Q: A tryptophan in a loop stands out at this site on an HTH LytTR-type domain-containing protein from Coriobacteriales. The binder is an antibody Fv.

Target: MMMSTSHLTVQRGSALVRLPLASIIYLESQHHYLVIHTPSGAFRLREKISAYAARLAGEGFTRIHRYYVVNDAWVSRRSAAAVELTTGDQLPVGRRYRL

Starting design: VH: QVQLQESGPGLVAPSQSLSITCTVSGFSLSRYLVNWVRQPPGKGLEWLGMIIPDGTTYYNSALKSRLSISKDNSKSQVFLKMNSLHTDDTARYYCARFKYKSFGYWGQGTTVTVSS VL: DIVLTQSPASLSASVGETVTITCRASGNVYREFAWYQQKQGKSPQLLVYYASKLADGVPSRFSGSGSGTQYSLKINSLQPDDFGSYYCQHSYGEPTFGGGTKLEIK

A model of the two together, with the target as the first chain:
Amino acid sequence: MMMSTSHLTVQRGSALVRLPLASIIYLESQHHYLVIHTPSGAFRLREKISAYAARLAGEGFTRIHRYYVVNDAWVSRRSAAAVELTTGDQLPVGRRYRL
Amino acid sequence: QVQLQESGPGLVAPSQSLSITCTVSGFSLSRYLVNWVRQPPGKGLEWLGMIIPDGTTYYNSALKSRLSISKDNSKSQVFLKMNSLHTDDTARYYCARFKYKSFGYWGQGTTVTVSS
Amino acid sequence: DIVLTQSPASLSASVGETVTITCRASGNVYREFAWYQQKQGKSPQLLVYYASKLADGVPSRFSGSGSGTQYSLKINSLQPDDFGSYYCQHSYGEPTFGGGTKLEIK
């Protein structure tokens, strides 16, 4: 059974950290790392963004680019070519990800 | 155009609380987060915290126990409260909005002096 | 927490000279890095974001560079309007500022 409020469990060193999904701003693919951006810092994992896009499907996260998954709750504005976050960050929307 | 303006008490006694209001225009508090930053006289800048559109707050970890940030979206106002003031809390207090995850928009600041 | 060490603390230079201000982070900040100018009695103004991108209206004689733990602001051909204080800042986690550099024109 899945609660409507959920967490993402990630490893930082030897510790497991439970990240509330609401605190996740966006995910980014950087070379060999998946980067999970939060207001208190980033979590760097040796994982594929496609796996996390799939795990977060239906949780209010949108794959916008081969390198980016955004939390819809942190989106301020959308266009066909870009997403602006409440942080003022601008992320590109990949051509294959346009609606 | 994006504008932010701070209004505060000027002079406050030690051990009391500080309350500052930031009034914003040109953007909605339902779409953008707002930060608080301070600058002691002749010194550098220190981030205090932020409030995001849904009302969740994040604080400077060293000051967290003394800070409270809130807002009223309908009045376009953000509020900073700091408890248990010390004389080294004397500073110019700014509210600021991000652009490109950087402090792209600043109020003019309000000076608060903590003096016995 | 990631501490920024900014140098020099003060700098004197003549109009027309080129200066470089540096900032070292105690850990990788992944180019989530900005530079600000603050003139006496005024609010800070954003100069550079994402380590190397100029904010709107900033003259091209300003440039930012760096990655990892080392970042620099370069000001080519100093003008009288460039005097004031400069601050570096990272947004990797809690925003943190460098100690500042006071730039005085000879």
């Amino acid at each position: 059974m899945m609660m409507s409020t959920s967490h993402l469990t990630v490893q930082r060193g030897s510790a497991l950290v439970r990240l509330p999904l609401a605190s996740i701003i966006y995910l980014e693919s950087q070379h060999h790392y998946l980067v999970i951006h939060t207001p208190s810092g980033a979590f760097r994992l040796r994982e594929k963004i496609s796996a996390y896009a799939a795990r977060l499907a239906g949780e209010g996260f949108t794959r916008i680019h081969r390198y980016y998954v955004v939390n819809d709750a942190w989106v301020s504005r959308r266009s066909a070519a870009a997403v602006e976050l409440t942080t003022g960050d601008q992320l590109p929307v990949g051509r294959r990800y346009r609606l | 155009q994006v504008q932010l303006q701070e209004s505060g008490p000027g002079l406050v006694a030690p051990s009391q609380s500080l309350s500052i209001t930031c009034t914003v225009s040109g953007f909605s508090l339902s779409r953008y987060l707002v930060n608080w930053v301070r600058q002691p006289p002749g010194k550098g800048l220190e981030w205090l915290g932020m409030i995001i559109p849904d009302g969740t707050t994040y604080y400077n970890s060293a000051l967290k126990s003394r800070l409270s940030i809130s807002k009223d979206n309908s009045k376009s106002q953000v509020f900073l409260k700091m408890n248990s003031l010390h004389t080294d809390d004397t500073a110019r207090y700014y509210c600021a909005r991000f652009k490109y995850k950087s402090f792209g928009y600043w109020g003019q600041g309000t000076t608060v002096t903590v003096s016995s | 927490d990631i501490v920024l060490t900014q140098s020099p603390a003060s700098l004197s230079a003549s109009v027309g000279e080129t200066v470089t201000i540096t900032c070292r982070a105690s850990g990788n900040v992944y180019r989530e890095f900005a530079w600000y100018q603050q003139k006496q009695g005024k609010s800070p103004q954003l100069l550079v974001y994402y380590a190397s991108k100029l904010a709107d209206g900033v003259p091209s004689r300003f440039s930012g560079s760096g990655s990892g733990t080392q970042y620099s602001l370069k000001i080519n051909s100093l003008q009288p309007d460039d005097f004031g204080s400069y601050y570096c800042q990272h947004s990797y986690g809690e925003p943190t500022f460098g100690g500042g550099t006071k730039l005085e024109i000879k």

How do they meet?

A: VH lies against the target's Trp74, Pro39 and the stretch from Glu84 to Gly88, while VL reaches Ala42, Arg44 and Asp89. Numbering is sequential along each chain, and residues without a VH or VL label are the target's. Every structure and change in binding here comes from computation, not measurement.

Q: What does the first step, VH Leu33Trp with VH Tyr100Asn, do?

A: The modelled interface deteriorates. In CDR-H1, VH Leu33 packs against Thr86 and Thr87 and pairs its backbone with Thr86. Tryptophan reaches further, to Ile25, Pro39 and Trp74, but trades that pairing for another hydrogen bond to Thr86. In CDR-H3, VH Asn100 keeps the backbone bond to Gly88. Wider contact need not mean a better fit, though either replacement could be responsible.

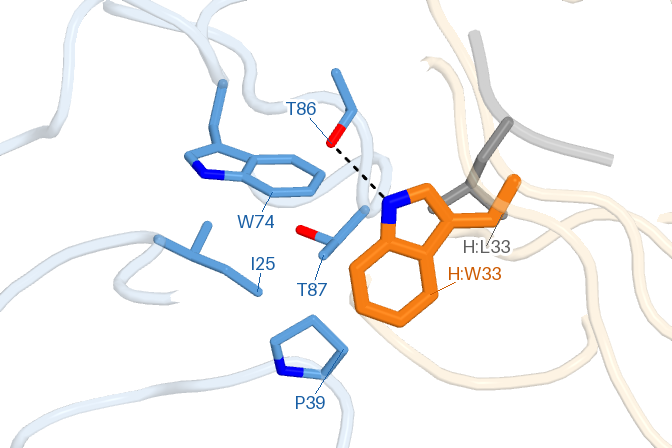
VH Leu33Trp beside Ile25, Pro39, Trp74, Thr86 and Thr87, with the old side chain gray, the new orange and target residues blue. Throughout, dashed lines are the polar contacts of just the one model drawn; a bond that most other predictions lack is treated as absent in the text.

Q: And VH Tyr32Phe with VH Ile52Leu?

A: The pair is predicted to be severely damaging, leaving no reliable binding arrangement. VH Tyr32 in CDR-H1 rests on Ser76 and Glu84 and hydrogen-bonds to the latter, which phenylalanine's ring cannot do. In CDR-H2, VH Ile52 lies against Trp74, and leucine branches differently. Either change might matter.

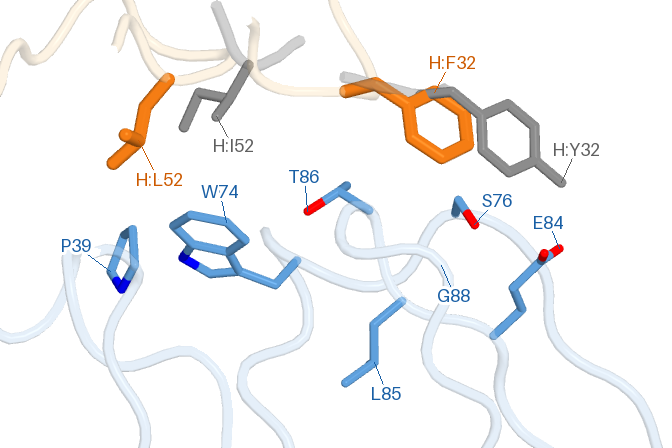
VH Tyr32Phe and VH Ile52Leu near Trp74, Ser76, Glu84 and Thr86.

Q: What about VH Tyr32Ser, VL Tyr30Met and VL Tyr92Phe?

A: These are computed to be highly unfavorable, and the complex's geometry becomes uncertain. Serine is probably too short to reach Glu84. Meanwhile CDR-L1 loses the ring resting on Arg44, and CDR-L3 loses the hydroxyl of the tyrosine against Ala42. The effects cannot be separated.

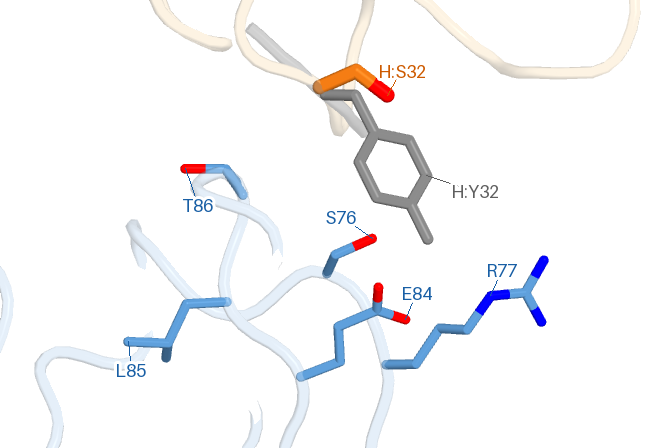
VH Tyr32Ser, overlaid on the earlier design's pose, near Ser76, Glu84 and Thr86.

Q: How does VH Tyr32Ala fare with VL Tyr30Trp?

A: The modelled interface deteriorates sharply, again without a dependable pose. Alanine removes both ring and hydroxyl near Glu84, while tryptophan adds bulk where tyrosine met Arg44. VH position 32 is a recurring suspect, but has not changed alone.

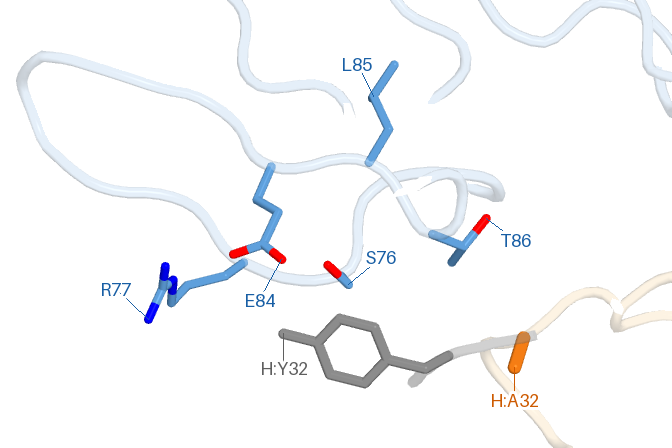
VH Tyr32Ala near Ser76, Glu84 and Thr86.

Q: What happens with VH Tyr58Leu alone?

A: It is predicted to be very damaging, with no trustworthy placement on the target. This CDR-H2 tyrosine packs against Pro39. Aromatic faces suit proline rings, and leucine presumably cannot supply that flat surface.

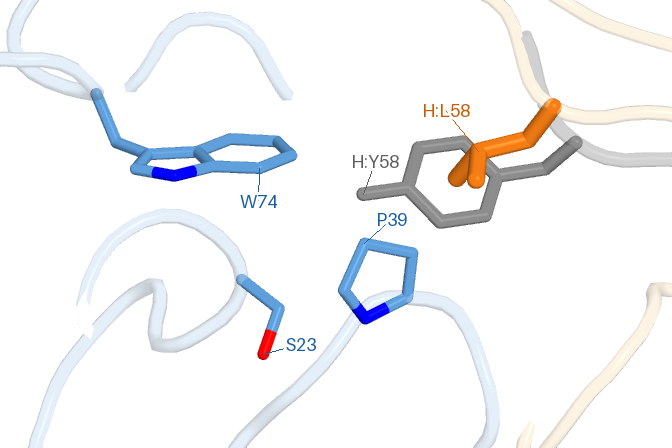
VH Tyr58Leu near Ser23, Pro39 and Trp74.

Q: Next come VH Arg31Leu, VH Tyr100Gly and VL Tyr92Gln.

A: The modelled interface improves, making this the current lead. In CDR-H1, VH Leu31 retains the backbone bond to Ser76 and replaces arginine's side-chain hydrogen bond with packing there. VH Gly100 pairs its backbone with Thr87 as well as Gly88, and VH Lys101 gains a salt bridge to Asp89. VL Gln92 only grazes Gly41 and Ala42, where tyrosine had packed. Glycine's flexibility may help CDR-H3 settle, but the credit belongs to the set.

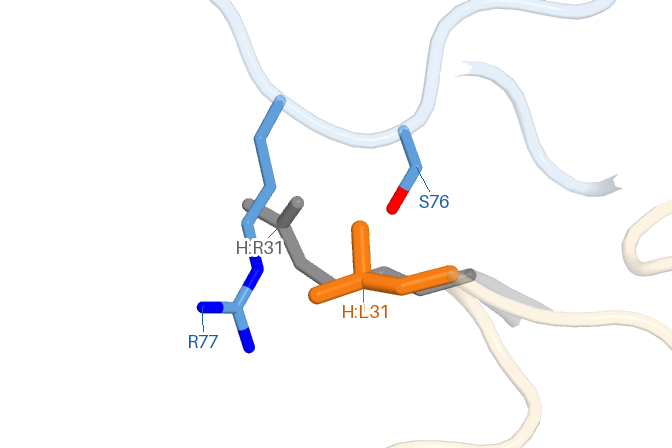
VH Arg31Leu beside Ser76 and Arg77.

Q: With those carried forward, what does VH Ile52Met do?

A: It is computed to be strongly unfavorable. Methionine packs against Trp74 just as isoleucine does, so the contacts offer no explanation. Isoleucine's stiffer, beta-branched shape may fit better, consistent with the earlier leucine variant.

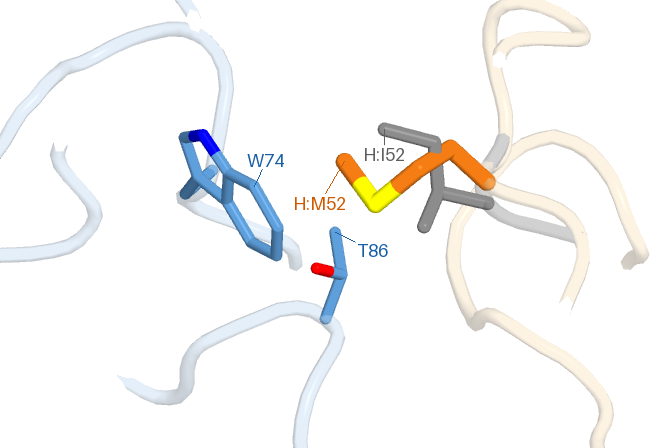
VH Ile52Met beside Trp74 and Thr86.

Q: And VH Phe98Arg with VL Lys53Asn?

A: This step is predicted to be advantageous, and both replacements join the current lead. In CDR-H3, phenylalanine's packing on Thr87 gives way to arginine brushing Thr87 and Gly88. VL position 53, in CDR-L2, has no lasting target contact either way. Elsewhere, VH Lys101 gains a hydrogen bond to His37 and VL Glu32 a salt bridge to Arg44. VH Gly100 loses its backbone bond to Gly88, and VH Lys101 loses its own to Thr87, along with packing on Asp89. The benefit may lie in this rearrangement.

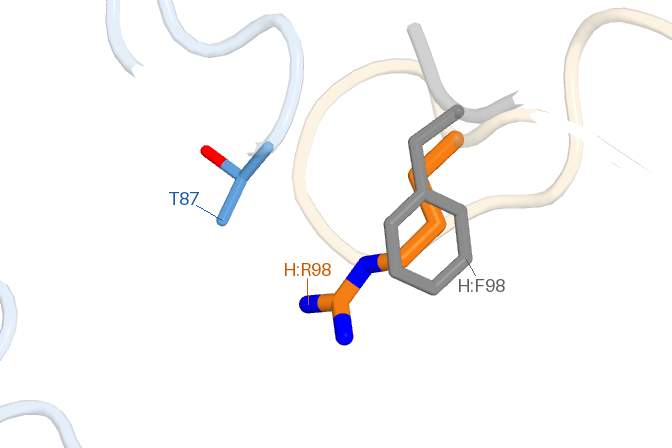
VH Phe98Arg beside Thr87.

Q: What comes of VH Pro53Gln?

A: The modelled interface improves, and glutamine enters the current lead. Proline in CDR-H2 merely rested on Thr86. Glutamine packs against Trp74 and Thr86 and hydrogen-bonds to Thr86 and the Ala73 backbone. VH Tyr32 also gains a hydrogen bond to Ser76, and VH Leu33 now meets Trp74. A longer side chain with an amide tip seems well suited to this partly polar patch.

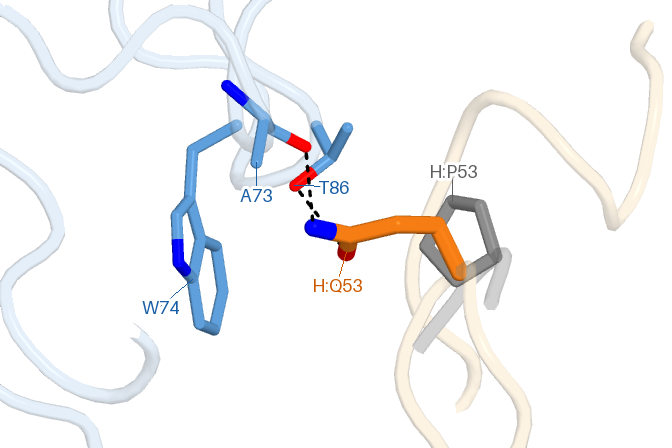
VH Pro53Gln beside Ala73, Trp74 and Thr86.

Q: How about VH Arg97Tyr?

A: That is computed to be very unfavorable. Arginine, at the base of CDR-H3, only skims Glu84, and tyrosine makes no consistent target contact. VH Leu31 also loses its backbone bond to Ser76. Arginine may offer useful charge near the glutamate or support neighboring loops.

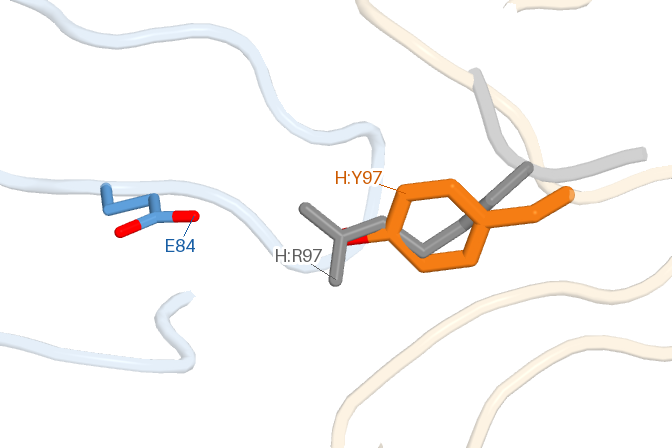
VH Arg97Tyr near Glu84.

Q: What does VH Leu33Gly do?

A: The modelled interface deteriorates greatly. Leucine packs against Trp74, Thr86 and Thr87, whereas glycine hardly reaches Thr86. The backbone pairing with Thr86 disappears, as does the bond from VH Leu31 to Ser76. The side chain probably helps hold CDR-H1 in register.

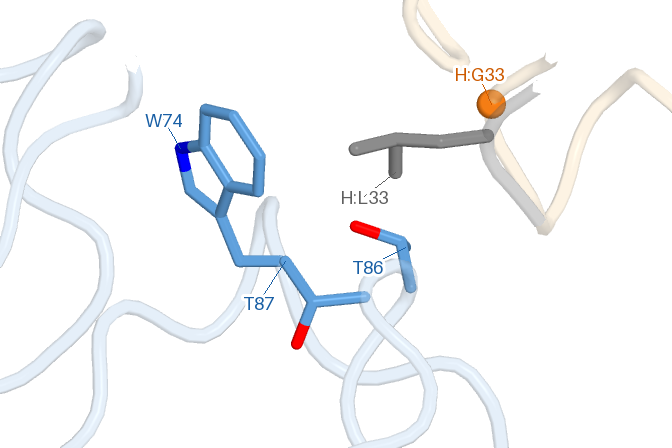
VH Leu33Gly near Trp74, Thr86 and Thr87.

Q: And VH Leu31His, VH Tyr32Leu and VH Leu33Pro together?

A: They are predicted to be severely damaging, and no convincing pose emerges. Histidine changes the surface against Ser76, leucine lacks tyrosine's hydroxyl for Ser76 and Glu84, and proline has no backbone NH, which could prevent pairing with Thr86. Any of these might contribute.

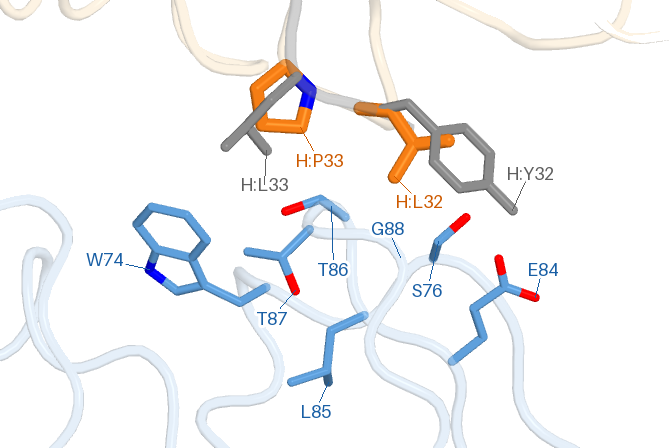
VH Tyr32Leu and VH Leu33Pro, overlaid on the earlier design's pose, near Trp74, Ser76, Glu84 and Thr86.

Q: What about VL Glu32Trp?

A: It is predicted to be tolerated, with essentially no change, so the current lead keeps glutamate. This CDR-L1 position exchanges its salt bridge to Arg44 for packing on His37, and the two apparently balance.

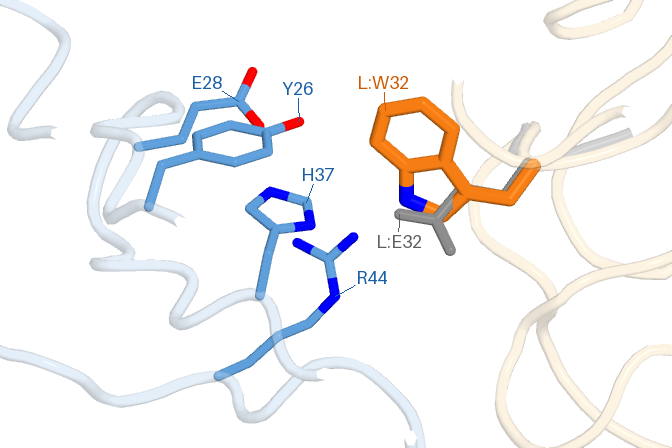
VL Glu32Trp among Tyr26, Glu28, His37 and Arg44.

Q: How do VH Tyr58Phe, VH Arg97Gln and VL Tyr50Leu fare?

A: The combination is computed to be highly unfavorable. Phenylalanine keeps Pro39 and adds Ser40, and VH Arg98 gains a hydrogen bond to the Pro39 backbone. However, VH position 97 loses its faint contact with Glu84, as does VL position 50, in CDR-L2, with Gln30. VH Leu31 lets go of Ser76, and VH Tyr32 stops packing on Glu84. This echoes the previous removal of VH Arg97, without isolating it.

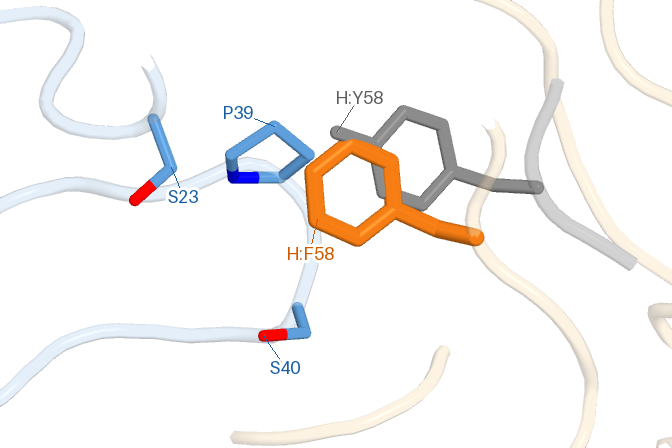
VH Tyr58Phe beside Ser23, Pro39 and Ser40.

Q: And VH Tyr32Trp with VL Tyr50Val?

A: Here the modelled interface deteriorates. Tryptophan packs on Glu84 and Gly88 but lacks tyrosine's hydrogen bonds to Ser76 and Glu84, and VH Leu31 loses its backbone bond to Ser76. Valine gives up the light touch on Gln30. A ring alone may be insufficient at VH position 32, though valine could share the blame.

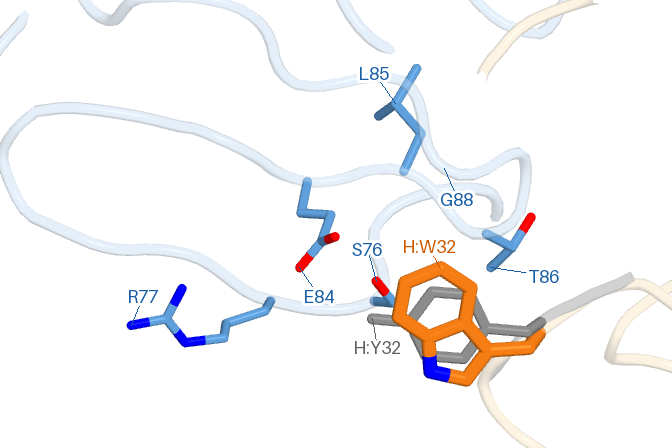
VH Tyr32Trp near Ser76, Glu84, Thr86 and Gly88.

Q: What follows from VH Leu33Lys, VH Tyr58Leu and VL Tyr30Gln?

A: This step is predicted to be very damaging, with the binder's position left unresolved. Lysine brings charge where leucine packed on Trp74, Thr86 and Thr87, and the rings against Pro39 and Arg44 are gone. VH Tyr58Leu already fared badly alone, so little can be concluded about the others.

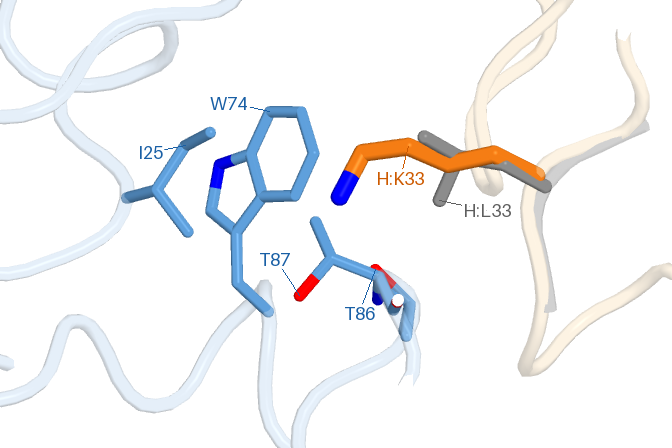
VH Leu33Lys, overlaid on the earlier design's pose, near Ile25, Trp74, Thr86 and Thr87.

Q: Which design is best overall?

A: The one carrying VH Arg31Leu, VH Pro53Gln, VH Phe98Arg, VH Tyr100Gly, VL Lys53Asn and VL Tyr92Gln. It is predicted to bind far better than the start, with a confidently modelled interface in which VH Arg98 packs on Thr87 and VL Gln92 hydrogen-bonds to Arg44.

Final design: VH: QVQLQESGPGLVAPSQSLSITCTVSGFSLSLYLVNWVRQPPGKGLEWLGMIIQDGTTYYNSALKSRLSISKDNSKSQVFLKMNSLHTDDTARYYCARRKGKSFGYWGQGTTVTVSS VL: DIVLTQSPASLSASVGETVTITCRASGNVYREFAWYQQKQGKSPQLLVYYASNLADGVPSRFSGSGSGTQYSLKINSLQPDDFGSYYCQHSQGEPTFGGGTKLEIK

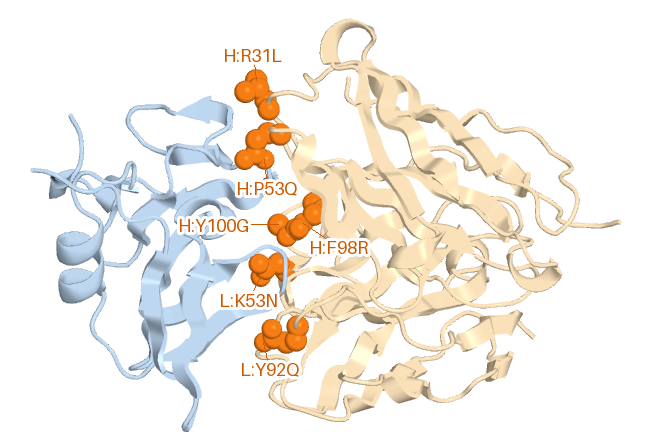
The final complex, target pale blue and binder pale orange, with side chains that differ from the start as orange spheres.

Q: So what does this target want from a binder?

A: Around Trp74 and Thr86, the predictions favor a medium-sized hydrophobic side chain at VH Leu33, a beta-branched one at VH Ile52 and a hydrogen-bonding amide at VH Gln53. They favor VH Tyr58's ring against Pro39, alongside VH Met50, and arginine at VH position 97 near Glu84. VH Tyr32's ring and hydroxyl appear to suit Ser76 and Glu84, though that evidence comes from combined replacements.

VH Leu31, VH Gly100 and VH Arg98 are favored as parts of sets, with VH Lys101 reaching His37. Arg44 takes a ring from VL Tyr30 and polar partners from VL Gln92 and VL Glu32, where tryptophan serves about equally.

The predictions argue against stripping VH position 33 of its side chain, removing the ring at VH position 58, assuming similar hydrophobic residues are interchangeable at VH position 52, or disturbing CDR-H1's backbone bonds to Ser76 and Thr86.